# Shaping a minibinder for Mini-ribonuclease 3

Our target was Mini-ribonuclease 3, an RNA-processing enzyme from the Terrabacteria group. Its site was a largely helical surface with an adjoining loop, mixing acidic, basic and hydrophobic side chains.

Target sequence: MLVMVMKSENPLVMAYMGDAVYELYIREYLIKSGICKAGDLQKSSLDYVSAKSQRKHLERLEDESFLTEEEIDIVKWGRNAKGAKTKHADIVTYRLATGFEALIGKLYFEGKIERIKDIVNFIVGG

Starting minibinder, 65 residues: SMTLYEKAKEMLPEYKKFDDMDEYKALLKRRYPGSSDEEIDQIIDIADKLLDEYLDREDKVKRGQ

Co-folded model of the target and the binder:
Amino acid sequence: MLVMVMKSENPLVMAYMGDAVYELYIREYLIKSGICKAGDLQKSSLDYVSAKSQRKHLERLEDESFLTEEEIDIVKWGRNAKGAKTKHADIVTYRLATGFEALIGKLYFEGKIERIKDIVNFIVGG
Amino acid sequence: SMTLYEKAKEMLPEYKKFDDMDEYKALLKRRYPGSSDEEIDQIIDIADKLLDEYLDREDKVKRGQ
Repeated sequence: MLVMVMKSENPLVMAYMGDAVYELYIREYLIKSGICKAGDLQKSSLDYVSAKSQRKHLERLEDESFLTEEEIDIVKWGRNAKGAKTKHADIVTYRLATGFEALIGKLYFEGKIERIKDIVNFIVGG
Repeated sequence: SMTLYEKAKEMLPEYKKFDDMDEYKALLKRRYPGSSDEEIDQIIDIADKLLDEYLDREDKVKRGQ
């Protein structure tokens, strides 16, 4: 049976998946960089995957015009989504991090894996 | 008397800073003690829309540079 492509996506669902996908590539980067102890990997990953870090990465991506207009629209879509507030960041930081994760999730489901890698390489290279 | 919109606008700076919704609701109840729970929720819904507008203005400033 052919599964119809969903037209009305939920940005929080995209952010949910984007969180996992982004962390996957950050973990791959950290392991390949030579970190060999699980505790050191966990500590280092927080510099990339926390809401405050994701906001910072997003701001740099935007400041350097790395994102396309379509990608910026996806970030706004996720940022403006209604959702439960987490306890680890103020609402502005939470919304911006959600927008970043929604972008990654959307790119993942569109099959744009090389674009995700480009974004991650930008983040870890800066 | 202030409208719900005016209340949301007055408290928007605090909304931008809060990381705990229960604390923000408590702050609203202290500032507007005559407001019902439903009115408090409406103030927050309006604050979310004001925050959307704020973030949209920040985007335009960045891209206009």

Every structure here was modelled, and every verdict on binding was a prediction drawn from the modelled interface, not a measurement.

At the start, the binder's first helix and the following loop met target Ile91 and Val92, while its third helix ran past target Lys76, Arg79 and Arg95. Each candidate was built on the running best and compared with it, and only improvements were carried forward.

## Y15L and F18Y

Binding-wise, the variant with Y15L and F18Y was predicted to be badly impaired. Binder Tyr15, in the first helix, had rested against target Ile91, and loop residue Phe18 had shared a backbone hydrogen bond with that same isoleucine. The candidate could not be placed reliably, and neither change could be blamed alone.

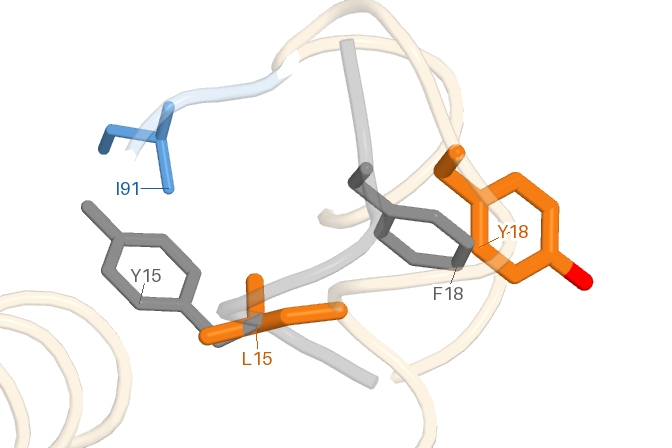
Y15L and F18Y are laid onto the earlier pose beside target Ile91, with old side chains gray, new ones orange and the target blue. Each close-up shows one of several predicted models, with close polar atoms joined by dashes; some don't hold up in repeat predictions, and the text doesn't count them.

## D20P and L51F

With D20P and L51F made, the binder was expected to bind far worse. Its loop residue Asp20 had only grazed target Lys87, whereas Leu51, in the third helix, had sat against target Ile91 and Arg95. No dependable pose emerged. A stiffer loop, a bulkier side chain or both could have been responsible.

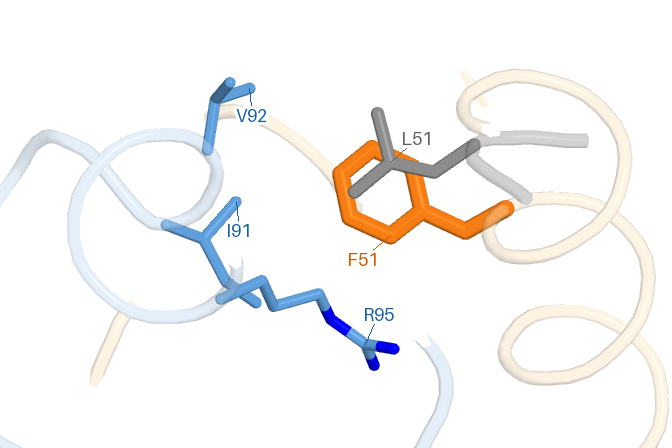
L51F is shown with target Ile91, Val92 and Arg95.

## D20N and R63K

Predicted binding after D20N and R63K was about the same. Binder Asn20 made no lasting contact. In the third helix, Arg63 had brushed target Ile72, and its replacement lay near the similarly charged target Lys76. Binder Asp59, meanwhile, no longer sat close to target Glu62. Neither change was kept.

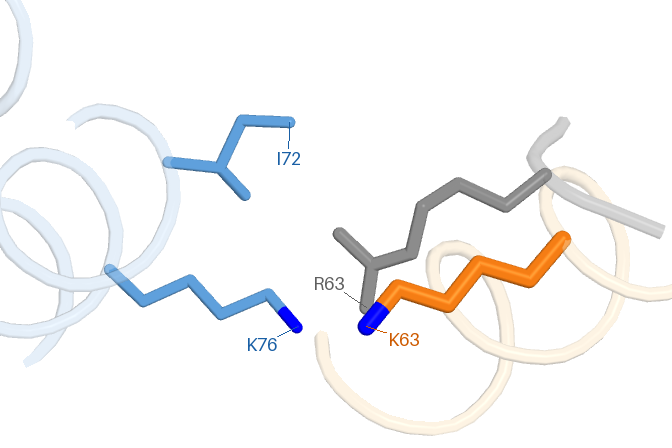
R63K is shown with target Ile72 and Lys76.

## L51E

For the L51E variant, the computed strength of binding shrank sharply. Binder Leu51 had nestled against target Ile91 and Arg95, and with glutamate there the complex had no convincing arrangement. Putting a charge against the isoleucine probably cost more than the nearby arginine could repay.

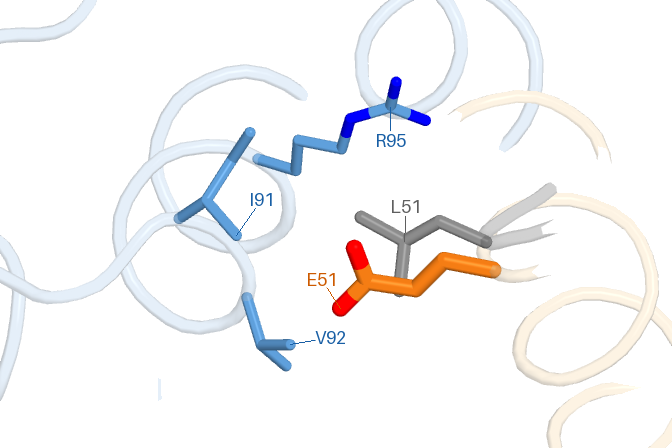
L51E is laid onto the earlier pose beside target Ile91, Val92 and Arg95.

## D19E and K62R

Owing to D19E and K62R, the modelled complex strengthened. Both original residues had only skimmed the target. Now the binder's loop residue Glu19 leaned on target Ala89, and Arg62, in the third helix, formed salt bridges with target Glu59, Glu62 and Asp63. Arginine's broad charged group suits such an acidic cluster, though this candidate alone could not assign the credit. Both changes entered the running best.

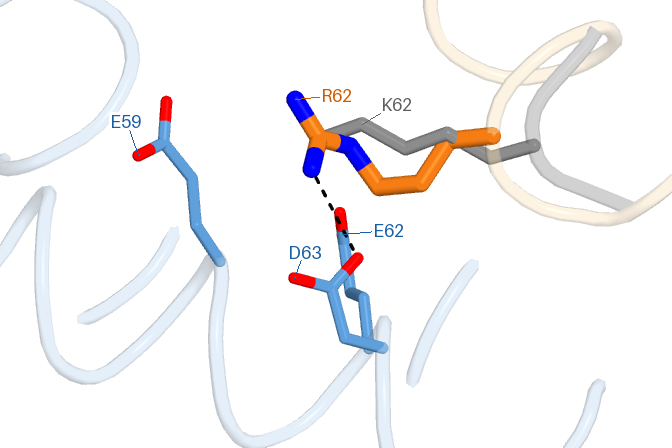
K62R is shown with target Glu59, Glu62 and Asp63.

## L55Q

The L55Q variant was severely impaired in predicted binding. Binder Leu55, in the third helix, had lain along target Arg79. Glutamine kept that contact and even added a hydrogen bond to target Arg95, so the contacts alone did not explain the loss. Perhaps this position needed a nonpolar surface.

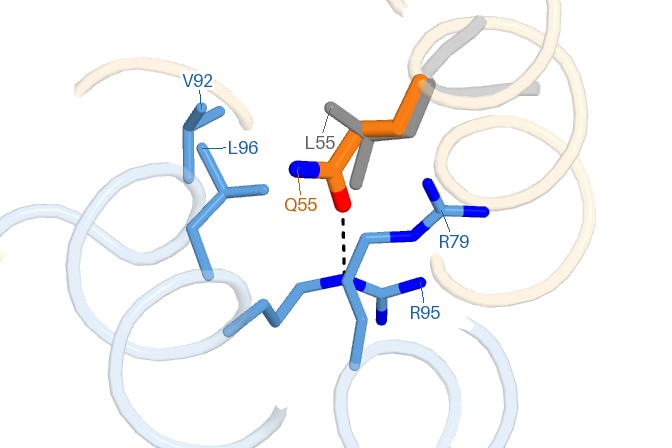
L55Q is shown with target Arg79, Val92, Arg95 and Leu96.

## D48I

Once D48I was made, the binder was predicted to bind much worse. Its Asp48, in the third helix, had formed a salt bridge with target Arg95, while isoleucine scarcely reached that arginine or target Lys82. Binder Leu51 gained contact with target Val92, apparently too little to offset the missing charge pair.

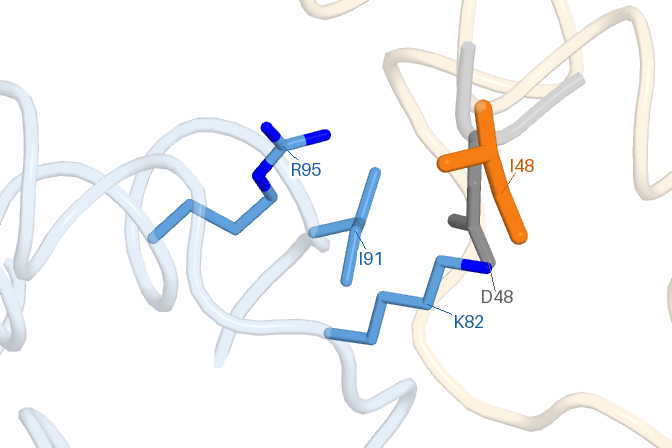
D48I is shown with target Lys82, Ile91 and Arg95.

## D48Q

Computed binding after D48Q was weaker. Binder Gln48 settled against target Lys82, but the salt bridge to target Arg95 was gone again. A polar side chain did less harm than isoleucine, yet both results suggested that the negative charge mattered.

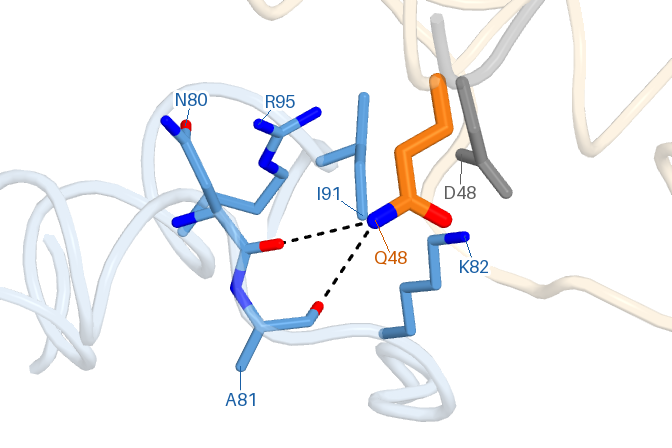
D48Q is shown with target Asn80, Ala81, Lys82, Ile91 and Arg95.

## E19N

For the E19N variant, the predicted strength of binding persisted. Asparagine touched target Ala89 just as binder Glu19 had, suggesting that this loop position did not require a charge. The running best kept its glutamate.

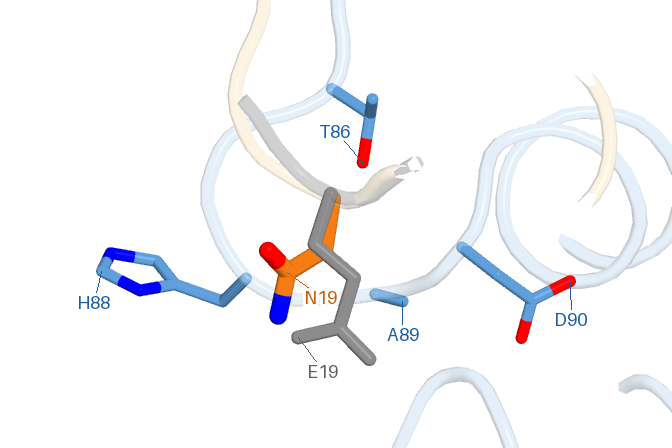
E19N is shown with target Thr86, His88, Ala89 and Asp90.

## M21Q

With M21Q, the modelled complex stayed about as strong as before. Met21, in the binder's second helix, had made no consistent contact, and glutamine reached target Lys85. That added touch brought no clear benefit, and the change was dropped.

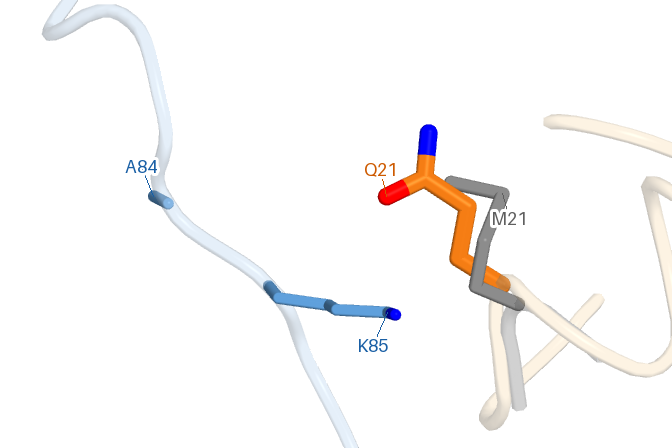
M21Q is shown with target Ala84 and Lys85.

## L55E

Binding-wise, the L55E variant was predicted to be greatly impaired. Since binder Leu55 had rested on target Arg79, we might have expected a salt bridge, but the candidate found no reliable pose. As with glutamine, the likely trouble was the loss of nonpolar packing.

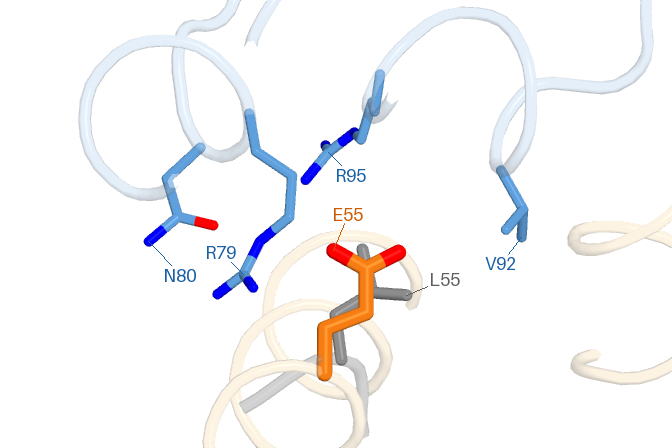
L55E is laid onto the earlier pose beside target Arg79, Asn80, Val92 and Arg95.

## R62T

With R62T made, the binder was expected to bind worse. Threonine touched target Leu58 and Glu59 and hydrogen-bonded to target Glu62, which binder Lys60 and Val61 now also met. But the arginine's salt bridges vanished, and farther away, binder Lys16 and Phe18 lost their respective contact with target Val92 and backbone bond to Ile91. The binder seemed to have shifted, at the expense of the interface's other end.

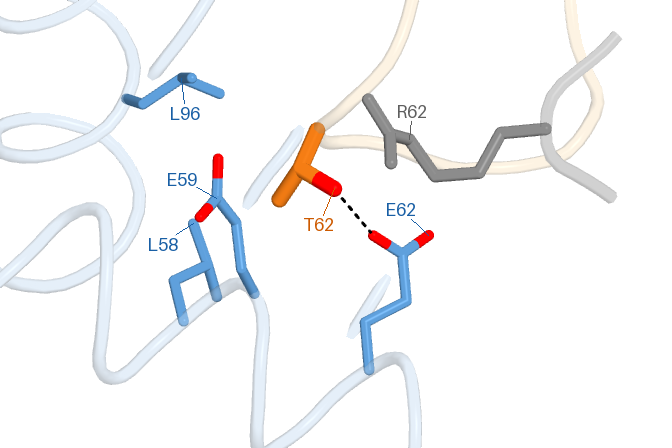
R62T is shown with target Leu58, Glu59, Glu62 and Leu96, the old binder laid onto the new pose.

## L51A

Predicted binding after L51A was far weaker, and no trustworthy pose remained. Alanine was presumably too short to fill the space that binder Leu51 had occupied against target Ile91 and Arg95. Being nonpolar was evidently not enough.

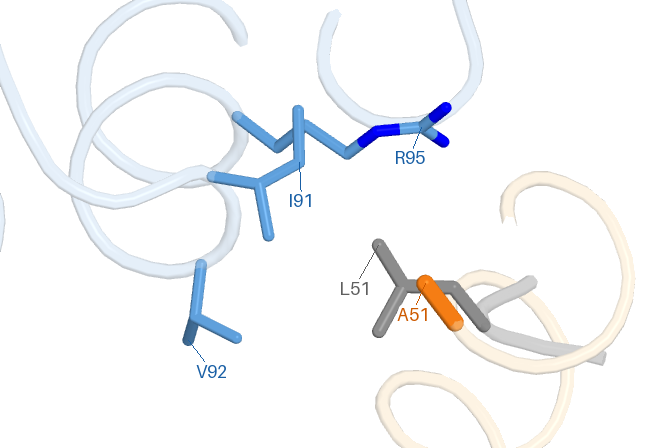
L51A is shown with target Ile91, Val92 and Arg95.

## E19D

For the E19D variant, computed binding held about steady. The restored aspartate traded contact with target Ala89 for glancing touches along that loop. This reversal separated the earlier pair, pointing to K62R as the source of that gain. Glu19 stayed in the running best.

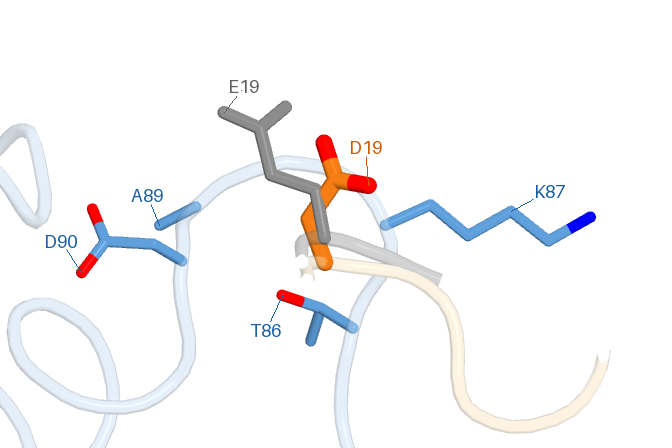
E19D is shown with target Thr86, Lys87, Ala89 and Asp90.

## F18Q

Owing to F18Q, the complex was predicted to strengthen. Binder Phe18 had both pressed against target Ile91 and shared a backbone hydrogen bond with it, and glutamine kept only the bond. The contacts did not explain the gain, but the ring was evidently dispensable. F18Q joined the running best.

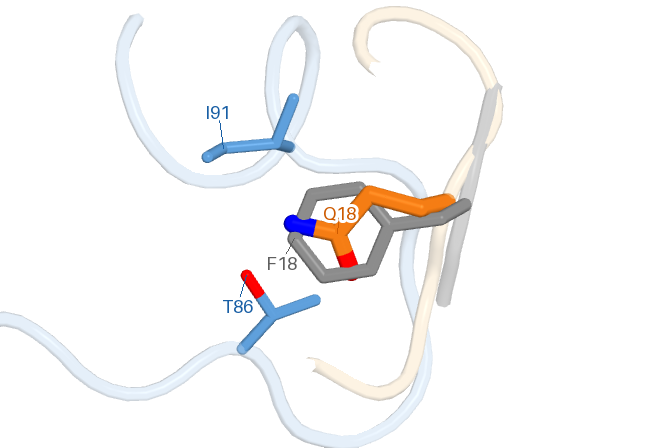
F18Q is shown with target Thr86 and Ile91.

## L51F

The L51F variant, this time without D20P, was heavily impaired in predicted binding. In the running best, Leu51 touched target Ile91. Phenylalanine also reached target Val92 and Arg95, and binder Leu55 met that arginine too, but binder Asp48 lost its salt bridge to it. The larger ring may have crowded that pairing apart.

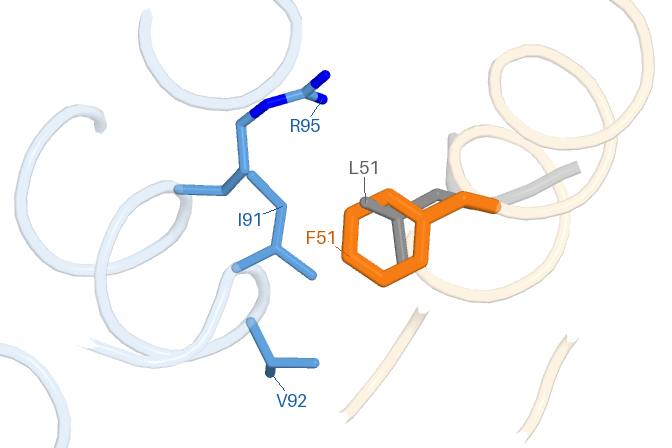
L51F is shown with target Ile91, Val92 and Arg95.

## D59M

Once D59M was made, the binder was predicted to bind better. Its Asp59, in the third helix, had paired with target Lys76 but sat near the like charge of target Glu62. Methionine instead fitted against target Glu62, Ile72, Val75 and Lys76, plausibly replacing repulsion with hydrophobic packing. Binder Arg63 also left the vicinity of Lys76 and met Glu62, while binder Arg62 lost its bridge to target Asp63. The change was kept.

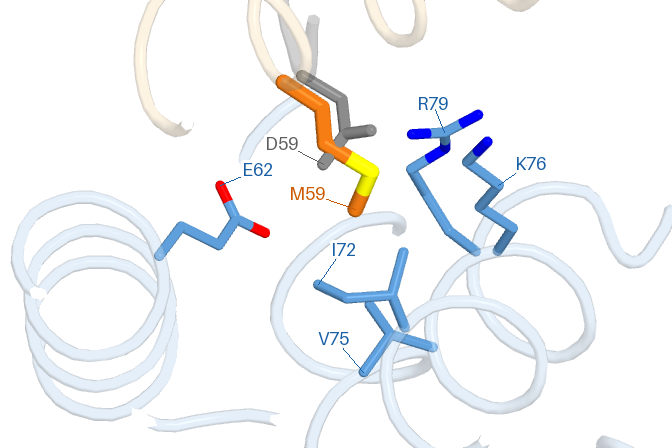
D59M is shown with target Glu62, Ile72, Val75, Lys76 and Arg79.

## F18Q, D19E, D59M and K62R together

The overall best carried these four changes. Its interface was confidently modelled, and it was predicted to bind far better than the start.

Final sequence: SMTLYEKAKEMLPEYKKQEDMDEYKALLKRRYPGSSDEEIDQIIDIADKLLDEYLDREMKVRRGQ

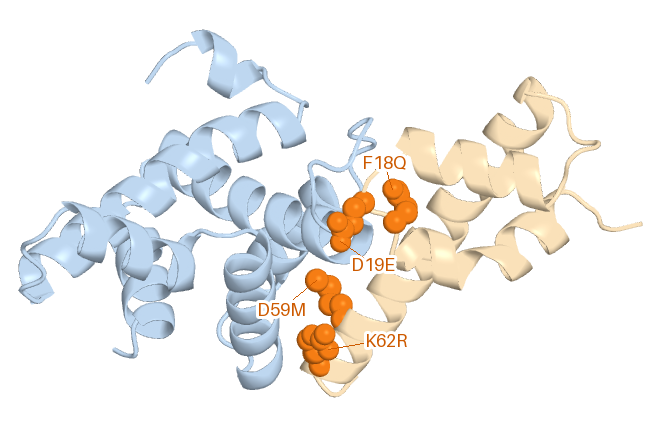
The whole final complex is shown with the target pale blue, the binder pale orange and the changed side chains as orange spheres.

So what did this target want? The predictions favored an interface carried mainly by the binder's third helix. They preferred aspartate at position 48, facing target Arg95, and leucines at 51 and 55, against target Ile91 and Arg79 respectively. Farther along, they favored a flexible, nonpolar methionine at 59, beside target Ile72 and Val75, and arginine at 62, reaching target Glu59 and Glu62.

Binder Asp52, Asp56 and Arg63 supplied further salt bridges, and Tyr15 and Lys16 covered target Ile91 and Val92, though none was varied alone. In the binder's loop, glutamine was preferred to phenylalanine at 18, with the backbone bond intact, while 19 accepted glutamate, aspartate or asparagine.

The predictions argued against removing the charge at binder positions 48 or 62, making 55 polar, or making 51 smaller, bulkier or acidic. They also warned against trusting added contacts alone, since several candidates gained new ones and still fared worse.